Designing an antibody against a Chitinophaga sigma-70 factor

A surface that mixes opposite charges with exposed hydrophobic groups poses a chemical problem: a binder must cover the oily patches without stranding a charge away from water. This largely helical site on an RNA polymerase sigma-70 factor from Chitinophaga presents aspartate, glutamate and arginines alongside methionine, isoleucine and tryptophan.

Target sequence: MSSNFLNNENALIQQIASGDEQAFGVFFSYYYPQLFSLVRRFSLNDEDVREALQETFLQVWLQRDMLVEIRQMRGWLLRIATRQCRAVLRKNLLILRSENKVYEDVFYEGESITMTEPTTVAEITKLVRDAVQQMPDQRRRIYQLSREEGLKPSEIATHLSLSVSTVKNTLVTALKQIREHLAKAGYPLPWLLVYLMFFSRI

Starting antibody Fv: VH: EVQLVESGGGLVKPGGSLRLSCAASGFTFSSYRMNWVRQAPGKGLEWVSYINQDGSTIYYADTVKGRFTISRDNAKNSLYLQMNSLRAEDTAVYYCARGFSSYDVWGQGTTVTVSS VL: DIVMTQSPDSLAVSLGERATINCKSSQSLLYEELQENFLTWFQQKPGQPPKLLIYWSYFPNSGVPDRFSGSGSGTDFTLTISSLQAEDVAVYYCQNTLQPPFTFGQGTKLEIK

Computed backbone of the complex, before any changes:
Amino acid sequence: MSSNFLNNENALIQQIASGDEQAFGVFFSYYYPQLFSLVRRFSLNDEDVREALQETFLQVWLQRDMLVEIRQMRGWLLRIATRQCRAVLRKNLLILRSENKVYEDVFYEGESITMTEPTTVAEITKLVRDAVQQMPDQRRRIYQLSREEGLKPSEIATHLSLSVSTVKNTLVTALKQIREHLAKAGYPLPWLLVYLMFFSRI
Amino acid sequence: EVQLVESGGGLVKPGGSLRLSCAASGFTFSSYRMNWVRQAPGKGLEWVSYINQDGSTIYYADTVKGRFTISRDNAKNSLYLQMNSLRAEDTAVYYCARGFSSYDVWGQGTTVTVSS
Amino acid sequence: DIVMTQSPDSLAVSLGERATINCKSSQSLLYEELQENFLTWFQQKPGQPPKLLIYWSYFPNSGVPDRFSGSGSGTDFTLTISSLQAEDVAVYYCQNTLQPPFTFGQGTKLEIK
Repeated sequence: MSSNFLNNENALIQQIASGDEQAFGVFFSYYYPQLFSLVRRFSLNDEDVREALQETFLQVWLQRDMLVEIRQMRGWLLRIATRQCRAVLRKNLLILRSENKVYEDVFYEGESITMTEPTTVAEITKLVRDAVQQMPDQRRRIYQLSREEGLKPSEIATHLSLSVSTVKNTLVTALKQIREHLAKAGYPLPWLLVYLMFFSRI
Repeated sequence: EVQLVESGGGLVKPGGSLRLSCAASGFTFSSYRMNWVRQAPGKGLEWVSYINQDGSTIYYADTVKGRFTISRDNAKNSLYLQMNSLRAEDTAVYYCARGFSSYDVWGQGTTVTVSS
Repeated sequence: DIVMTQSPDSLAVSLGERATINCKSSQSLLYEELQENFLTWFQQKPGQPPKLLIYWSYFPNSGVPDRFSGSGSGTDFTLTISSLQAEDVAVYYCQNTLQPPFTFGQGTKLEIK
């Protein structure tokens, strides 16, 4: 990227700190590809990297007023992303052990068994689940087919005998409903984060 | 070009009052937490007070609580410290510093002398 | 209140040699949400304001020479100057930046031996 972006970074960070979603989008677009490239060296697959980075940028947004303190932004983001990558891997391993009732392993040597996500992330996930449960039946079905079954809007439209335009508009309305629910609960998340975390499969 | 410039120091008698100002330039003042830090002659650094971006959260050191009032005017890019009931032990160079956990920019300081 | 204790109070080190300054807090300085320790190091020369060296125990400020590094976690922290230069003669302070009161250590005077 050009030196002009680096010269503008301080202004961008100050805008993000004050809650500017467009500035956050610019910041995300600049750093996400760089972090993805670096972090995938430490992970088994691209999906885990994407999840870890989504959680990384959620944490950046939640702590946005601290960004003005950072002098080595790329290095700091990499430290967070690496921690989130390890958290994702620990979560996946714990699920596999629970399902197969596999004994405790020394892979976590010296580490506490407490491998929980931050309380804030768990709370946001619960709030989104509640918002989905409060959706009208058709909106909820369209959301679930998109998010949980991975169907494209055209496939959902065929499945439910609706127009593709109706399906797309319903997903936009679902995103708006989720964002409003989160904001009322004290989590005014950027559109981009909500979309990436709760609408996009990849 | 990021700068903090303190003013308002001087000689004052015990029990007197002074108002310190800190003028900020070269950055978006309203995005930063601000602090006052003082240093008595020949002594170490002592944190005095903190104010967040919109003034909704303020802290004071116990040694100044009830006597000093921190404030800010984001429209004027200025930080203030109203000092009342001054004591000899308040004699120090007073610095303003921006930030919460980094304190990356400091002013040159303004000297307050409390003496009979 | 979190008490910050530096050691030693003064230190004399030969040019080009390693200088080590320790800081101990009475409570953990870990900020759980970011998993970073909110411990900050400053350098102060006579007649000058303090100058930020290291923030969050580890990260150097812009323009800080590579010979300066911070380490430690929880309650025990170290500032290291790997090869002392003449211009490094100063008083060094650590500060709790986790929670108020945001107390400083008493300072460590570094001199050329």

All structures here are computer models, and the effects on binding are predicted from them, not measured. Antibody residues are marked VH or VL and numbered sequentially along each chain. Each step is compared with the baseline, the best design so far.

What happens on mutating VH Ser31 to Val in CDR-H1? Predicted affinity increases, and this variant becomes the baseline. Serine rests against target Gln14 and hydrogen bonds to its backbone. Valine gives up that bond but touches target Ala17 and Ser18 as well as Gln14, so broader nonpolar contact probably outweighs the loss.

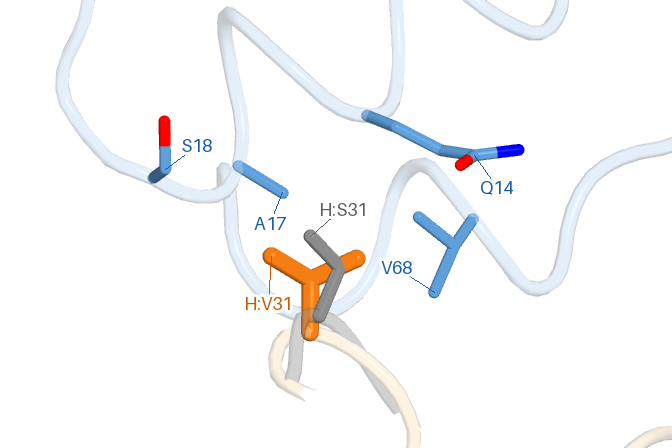
VH Ser31 to Val, with the old side chain gray, the new one orange, and target Gln14, Ala17, Ser18 and Val68 blue. The close-ups each come from a single predicted structure, whose polar contacts are dashed; the text follows the consensus of the predictions, so the two can differ.

How does the framework mutation VL Tyr55 to Glu fare? Predicted affinity is about the same, and the baseline stays. Glutamate keeps the packing and backbone hydrogen bond with target Arg71, but loses tyrosine's contacts with target Ile70 and Gln72 and forms no salt bridge. New contacts elsewhere, including VL Phe59 against target Gln72, may compensate.

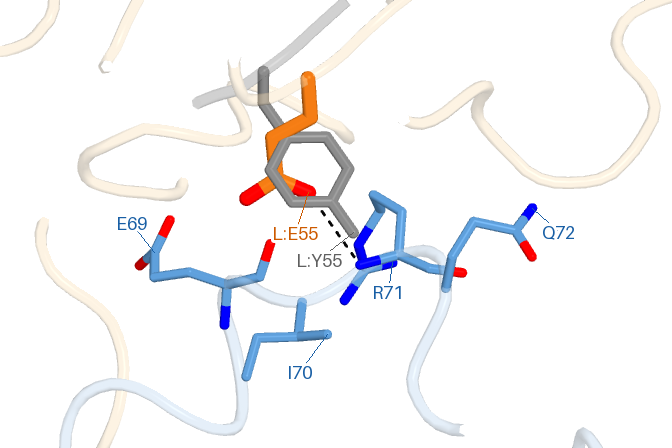
VL Tyr55 to Glu, with target Ile70, Arg71 and Gln72.

What follows from combining VH Val31 to Trp with VL Leu34 to Phe in CDR-L1? Predicted affinity is far lower. In the baseline, the valine lies against target Gln14, Ala17 and Ser18, and the leucine against target Gln63, Met66 and Trp76. Larger rings may crowd these helical surfaces, but the variant cannot be placed reliably, and neither mutation can be singled out.

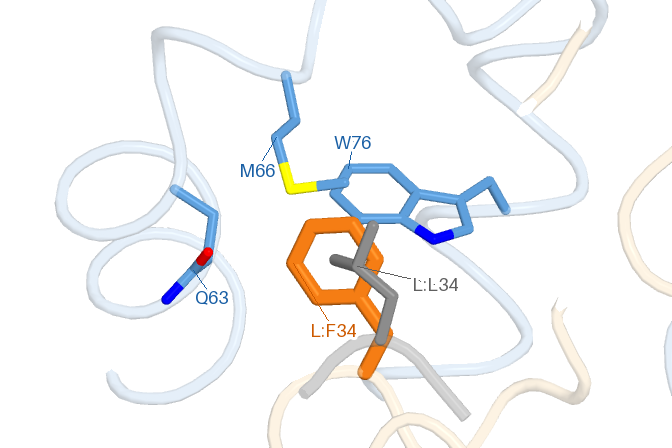
VL Leu34 to Phe, with target Gln63, Met66 and Trp76.

What about VL Tyr31 to Phe in CDR-L1, together with VL Tyr55 to Ser? This step is predicted to impair binding severely. VL Tyr31 only grazes target Gln63, whereas VL Tyr55 covers target Ile70 and Arg71. No dependable arrangement emerges for the variant. Glutamate is tolerated at VL position 55, so the ring itself seems dispensable; serine may be too short, or the other mutation may contribute.

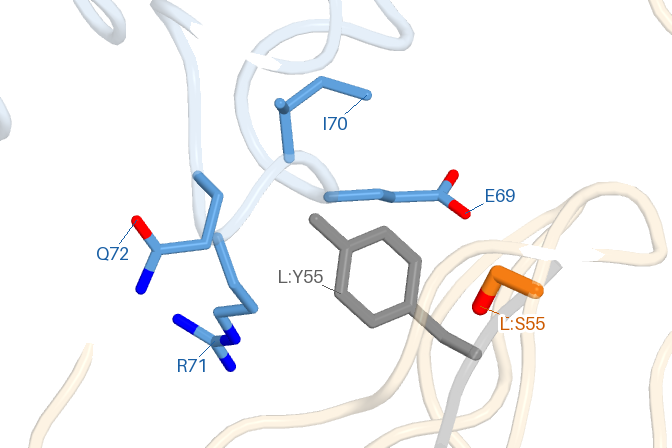
VL Tyr55 to Ser, beside target Ile70, Arg71 and Gln72.

How do VH Ser101 to Lys in CDR-H3 and VL Tyr58 to Gln in CDR-L2 act together? The predicted effect is negative. Lysine meets target Met66 and keeps the backbone hydrogen bond to target Glu69, but loses serine's side-chain bond without gaining a salt bridge. Glutamine turns a faint contact with target Arg79 into a hydrogen bond. Meanwhile, CDR-H1 loses packing on target Gln14, Ala17 and Ser18, which may offset these gains.

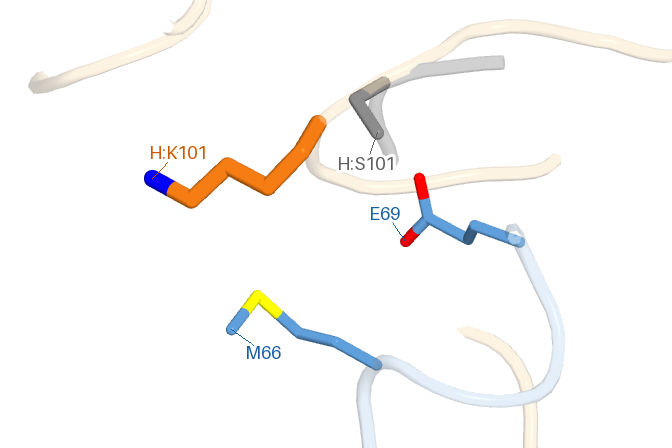
VH Ser101 to Lys, with target Met66 and Glu69.

What does VH Arg33 to Gln do in CDR-H1? Predicted affinity decreases sharply. Arginine forms a salt bridge with target Asp65, which the shorter, neutral glutamine hardly reaches. Some packing elsewhere also disappears, but this lone mutation strongly suggests that the charge pair matters.

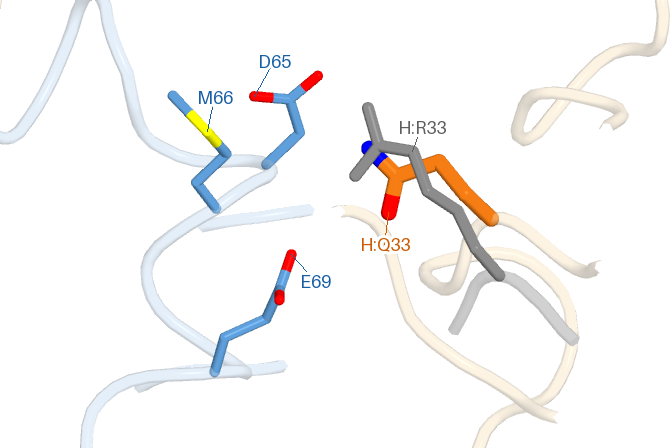
VH Arg33 to Gln, with target Asp65, Met66 and Glu69.

What results from VH Arg33 to Lys plus VH Ser101 to Phe? The pair is predicted to improve binding, and both mutations join VH Val31 in the baseline. Lysine preserves the salt bridge with target Asp65. Phenylalanine trades serine's side-chain hydrogen bond for packing against target Met66 and Glu69, while its backbone still bonds to Glu69. VH Tyr32 gains a hydrogen bond to the target Val68 backbone, though CDR-H1 sheds some contact with target Gln14 and Ala17. A ring plausibly suits methionine and the carbon stem of glutamate, but the credit cannot be divided between the mutations.

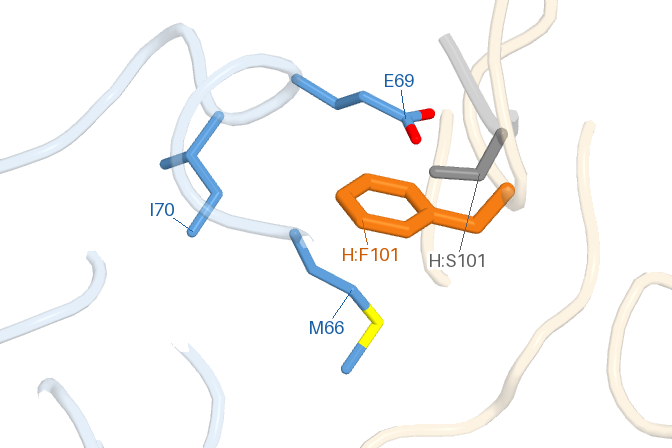
VH Ser101 to Phe, with target Met66, Glu69 and Ile70.

How does the design respond to VH Gln53 to Ala in CDR-H2 and VL Asn61 to Lys in CDR-L2? Predicted affinity is lower. The original residues just brush target Asp65 and Arg71, respectively, and neither replacement holds a lasting contact. VH Tyr32 also loses its packing on target Glu69. Repulsion between the lysine and target Arg71 is possible, but the contacts do not clearly explain the result.

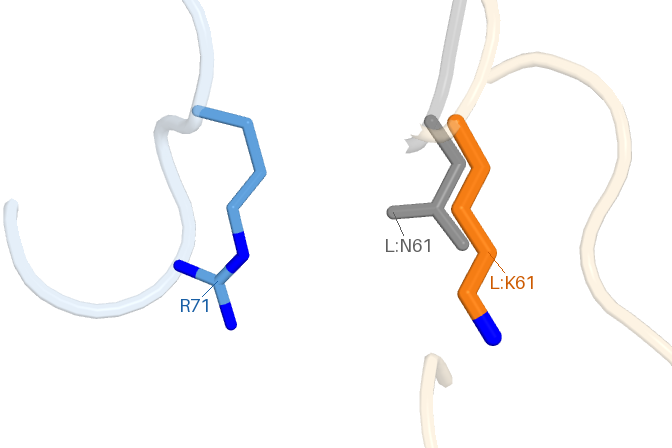
VL Asn61 to Lys, with target Arg71.

What is the effect of VH Gly99 to Met in CDR-H3? The predicted effect is strongly negative. Glycine makes only marginal contact with target Glu69, and the variant has no trustworthy placement. The loop may need glycine's small size or backbone freedom to present the following residues to that glutamate.

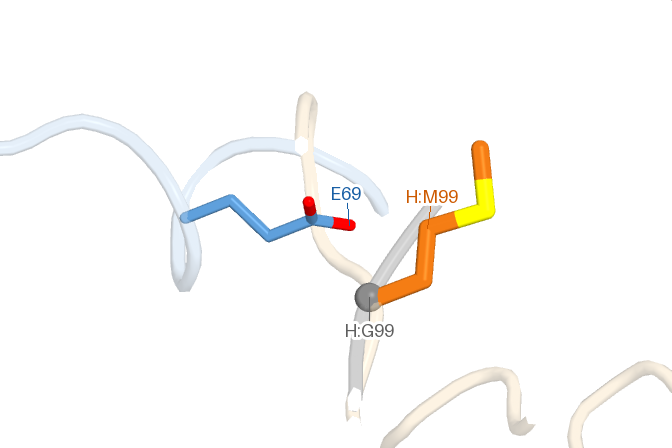
VH Gly99 to Met near target Glu69, with the variant laid onto the earlier design's pose.

What happens when VH Phe101 to Arg accompanies VL Tyr31 to Asn? Predicted affinity decreases. Arginine retains contact with target Met66 and the backbone bond to target Glu69, but loses the ring's packing on Glu69, and neighboring CDR-H3 residues lose packing too. Like lysine earlier, it forms no salt bridge. Asparagine gives up tyrosine's light touch on target Gln63 and Met66, so either mutation could be responsible.

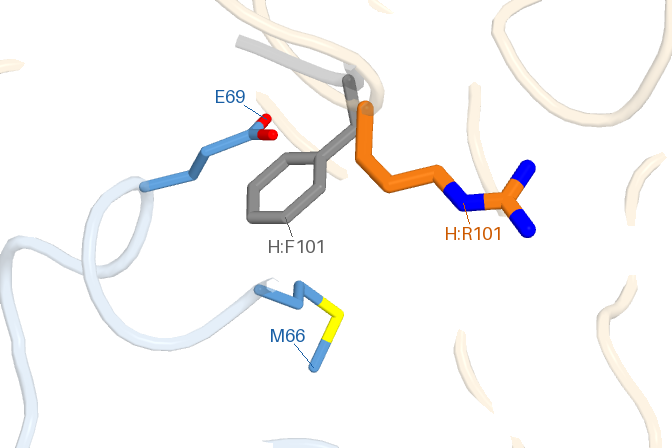
VH Phe101 to Arg near target Met66 and Glu69, with the old binder laid onto the new pose.

How do VH Gly99 to Lys and, in CDR-L1, VL Glu36 to Tyr fare? They are predicted to impair binding greatly. Tyrosine removes the charge that pairs with target Arg79 and Arg83, while lysine adds bulk where methionine is already poorly tolerated. Both are plausible causes, but the modelled complex is too uncertain to reveal new contacts.

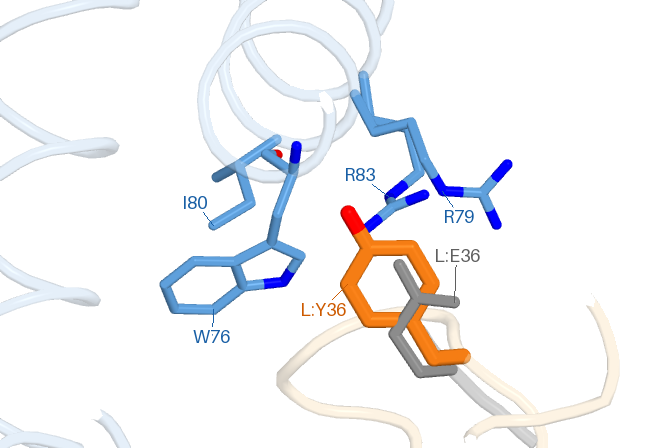
VL Glu36 to Tyr near target Trp76, Arg79 and Arg83, with the variant laid onto the earlier design's pose.

What comes of VL Tyr31 to Gln along with VL Phe59 to Gln in CDR-L2? The predicted effect is roughly neutral, and the baseline is kept. VL Gln31 has no persistent target contact, and VL Gln59 keeps target Gln72 but loses the ring's contacts with target Trp76 and Arg79. The salt bridge from VL Glu36 to target Arg83 also goes. New hydrogen bonds, from VH Gln53 to the target Asp65 backbone and from VL Tyr58 to target Arg79, may balance these losses.

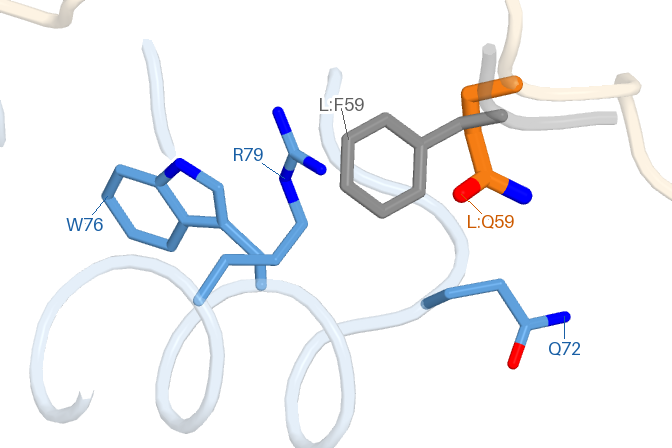
VL Phe59 to Gln, with target Gln72, Trp76 and Arg79.

What do VH Arg98 to Trp and VH Ser102 to Trp do in CDR-H3? Predicted affinity is much lower. The arginine sits near the like charge of target Arg71, and the serine hydrogen bonds to target Glu69 through both backbone and side chain. Any relief of repulsion is perhaps overwhelmed by the bulky rings or the missing hydroxyl, although the variant yields no reliable structure to check.

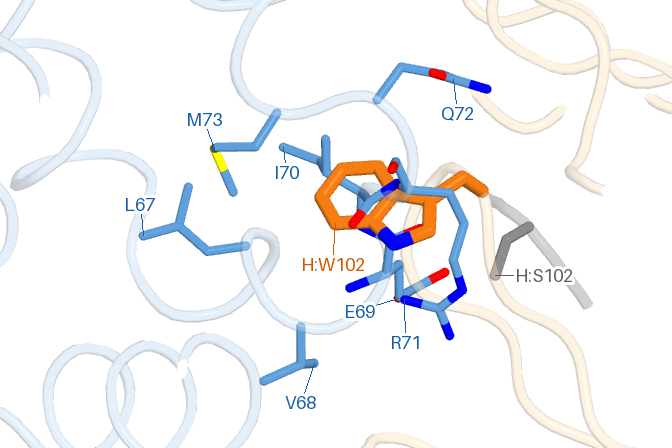
VH Ser102 to Trp near target Leu67 through Met73, with the variant laid onto the earlier design's pose.

How does VH Gln53 to Arg combine with VL Leu34 to His? The predicted effect is negative. Where glutamine scarcely meets target Asp65, arginine packs against it and hydrogen bonds to the target Ala17 backbone. Histidine keeps leucine's contacts with target Gln63, Trp76 and Arg83. These contacts leave the decline unexplained, though a polar ring may suit the target tryptophan less well than leucine does.

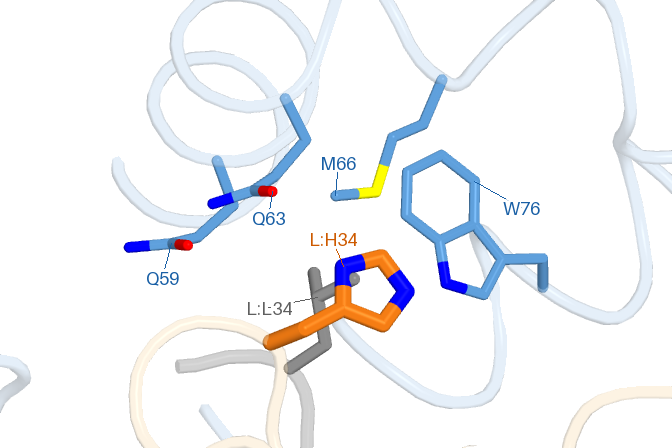
VL Leu34 to His, with target Gln59, Gln63, Met66 and Trp76.

The best design overall carries VH Ser31 to Val, VH Arg33 to Lys and VH Ser101 to Phe. Its predicted affinity is far higher than that of the starting antibody, and its interface is modelled with moderate confidence.

Final design: VH: EVQLVESGGGLVKPGGSLRLSCAASGFTFSVYKMNWVRQAPGKGLEWVSYINQDGSTIYYADTVKGRFTISRDNAKNSLYLQMNSLRAEDTAVYYCARGFFSYDVWGQGTTVTVSS VL: DIVMTQSPDSLAVSLGERATINCKSSQSLLYEELQENFLTWFQQKPGQPPKLLIYWSYFPNSGVPDRFSGSGSGTDFTLTISSLQAEDVAVYYCQNTLQPPFTFGQGTKLEIK

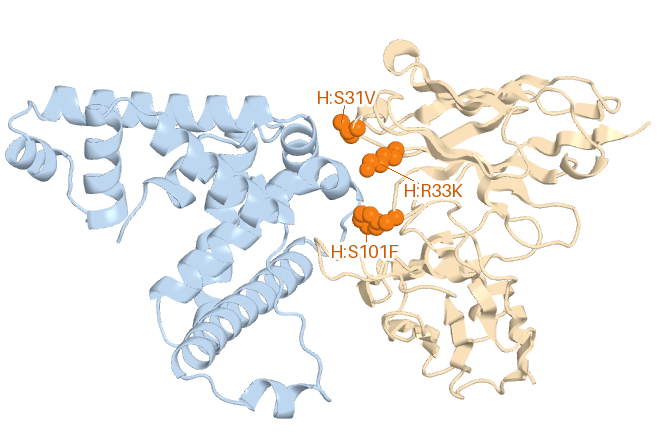
The whole final complex, with the target pale blue, the binder pale orange and the side chains that differ from the start as orange spheres.

The predictions favor complementary charges around a hydrophobic patch. They call for a positive side chain at VH position 33 facing target Asp65, and retain acidic VH Asp104 facing target Arg71 and VL Glu36 facing target Arg79 and Arg83, although neither acid is tested alone. VH Phe100, VH Phe101 and VL Phe38 cover target Met66, while VL Leu34 and VL Trp56 cover target Trp76. The backbone of VH residues 100 to 102 and the hydroxyl of VH Ser102 hold target Glu69. Valine is preferred to serine at VH position 31, even though its early contacts do not persist in the final model.

The clearest things to avoid are neutralizing VH position 33 and putting a long side chain in place of VH Gly99. Paired mutations also argue, less directly, against tryptophan at VH positions 31, 98 and 102, a positive charge at VH position 101, and rings at VL position 34. VL positions 55 and 59 appear more forgiving, accepting glutamate and glutamine respectively with little change in predicted affinity.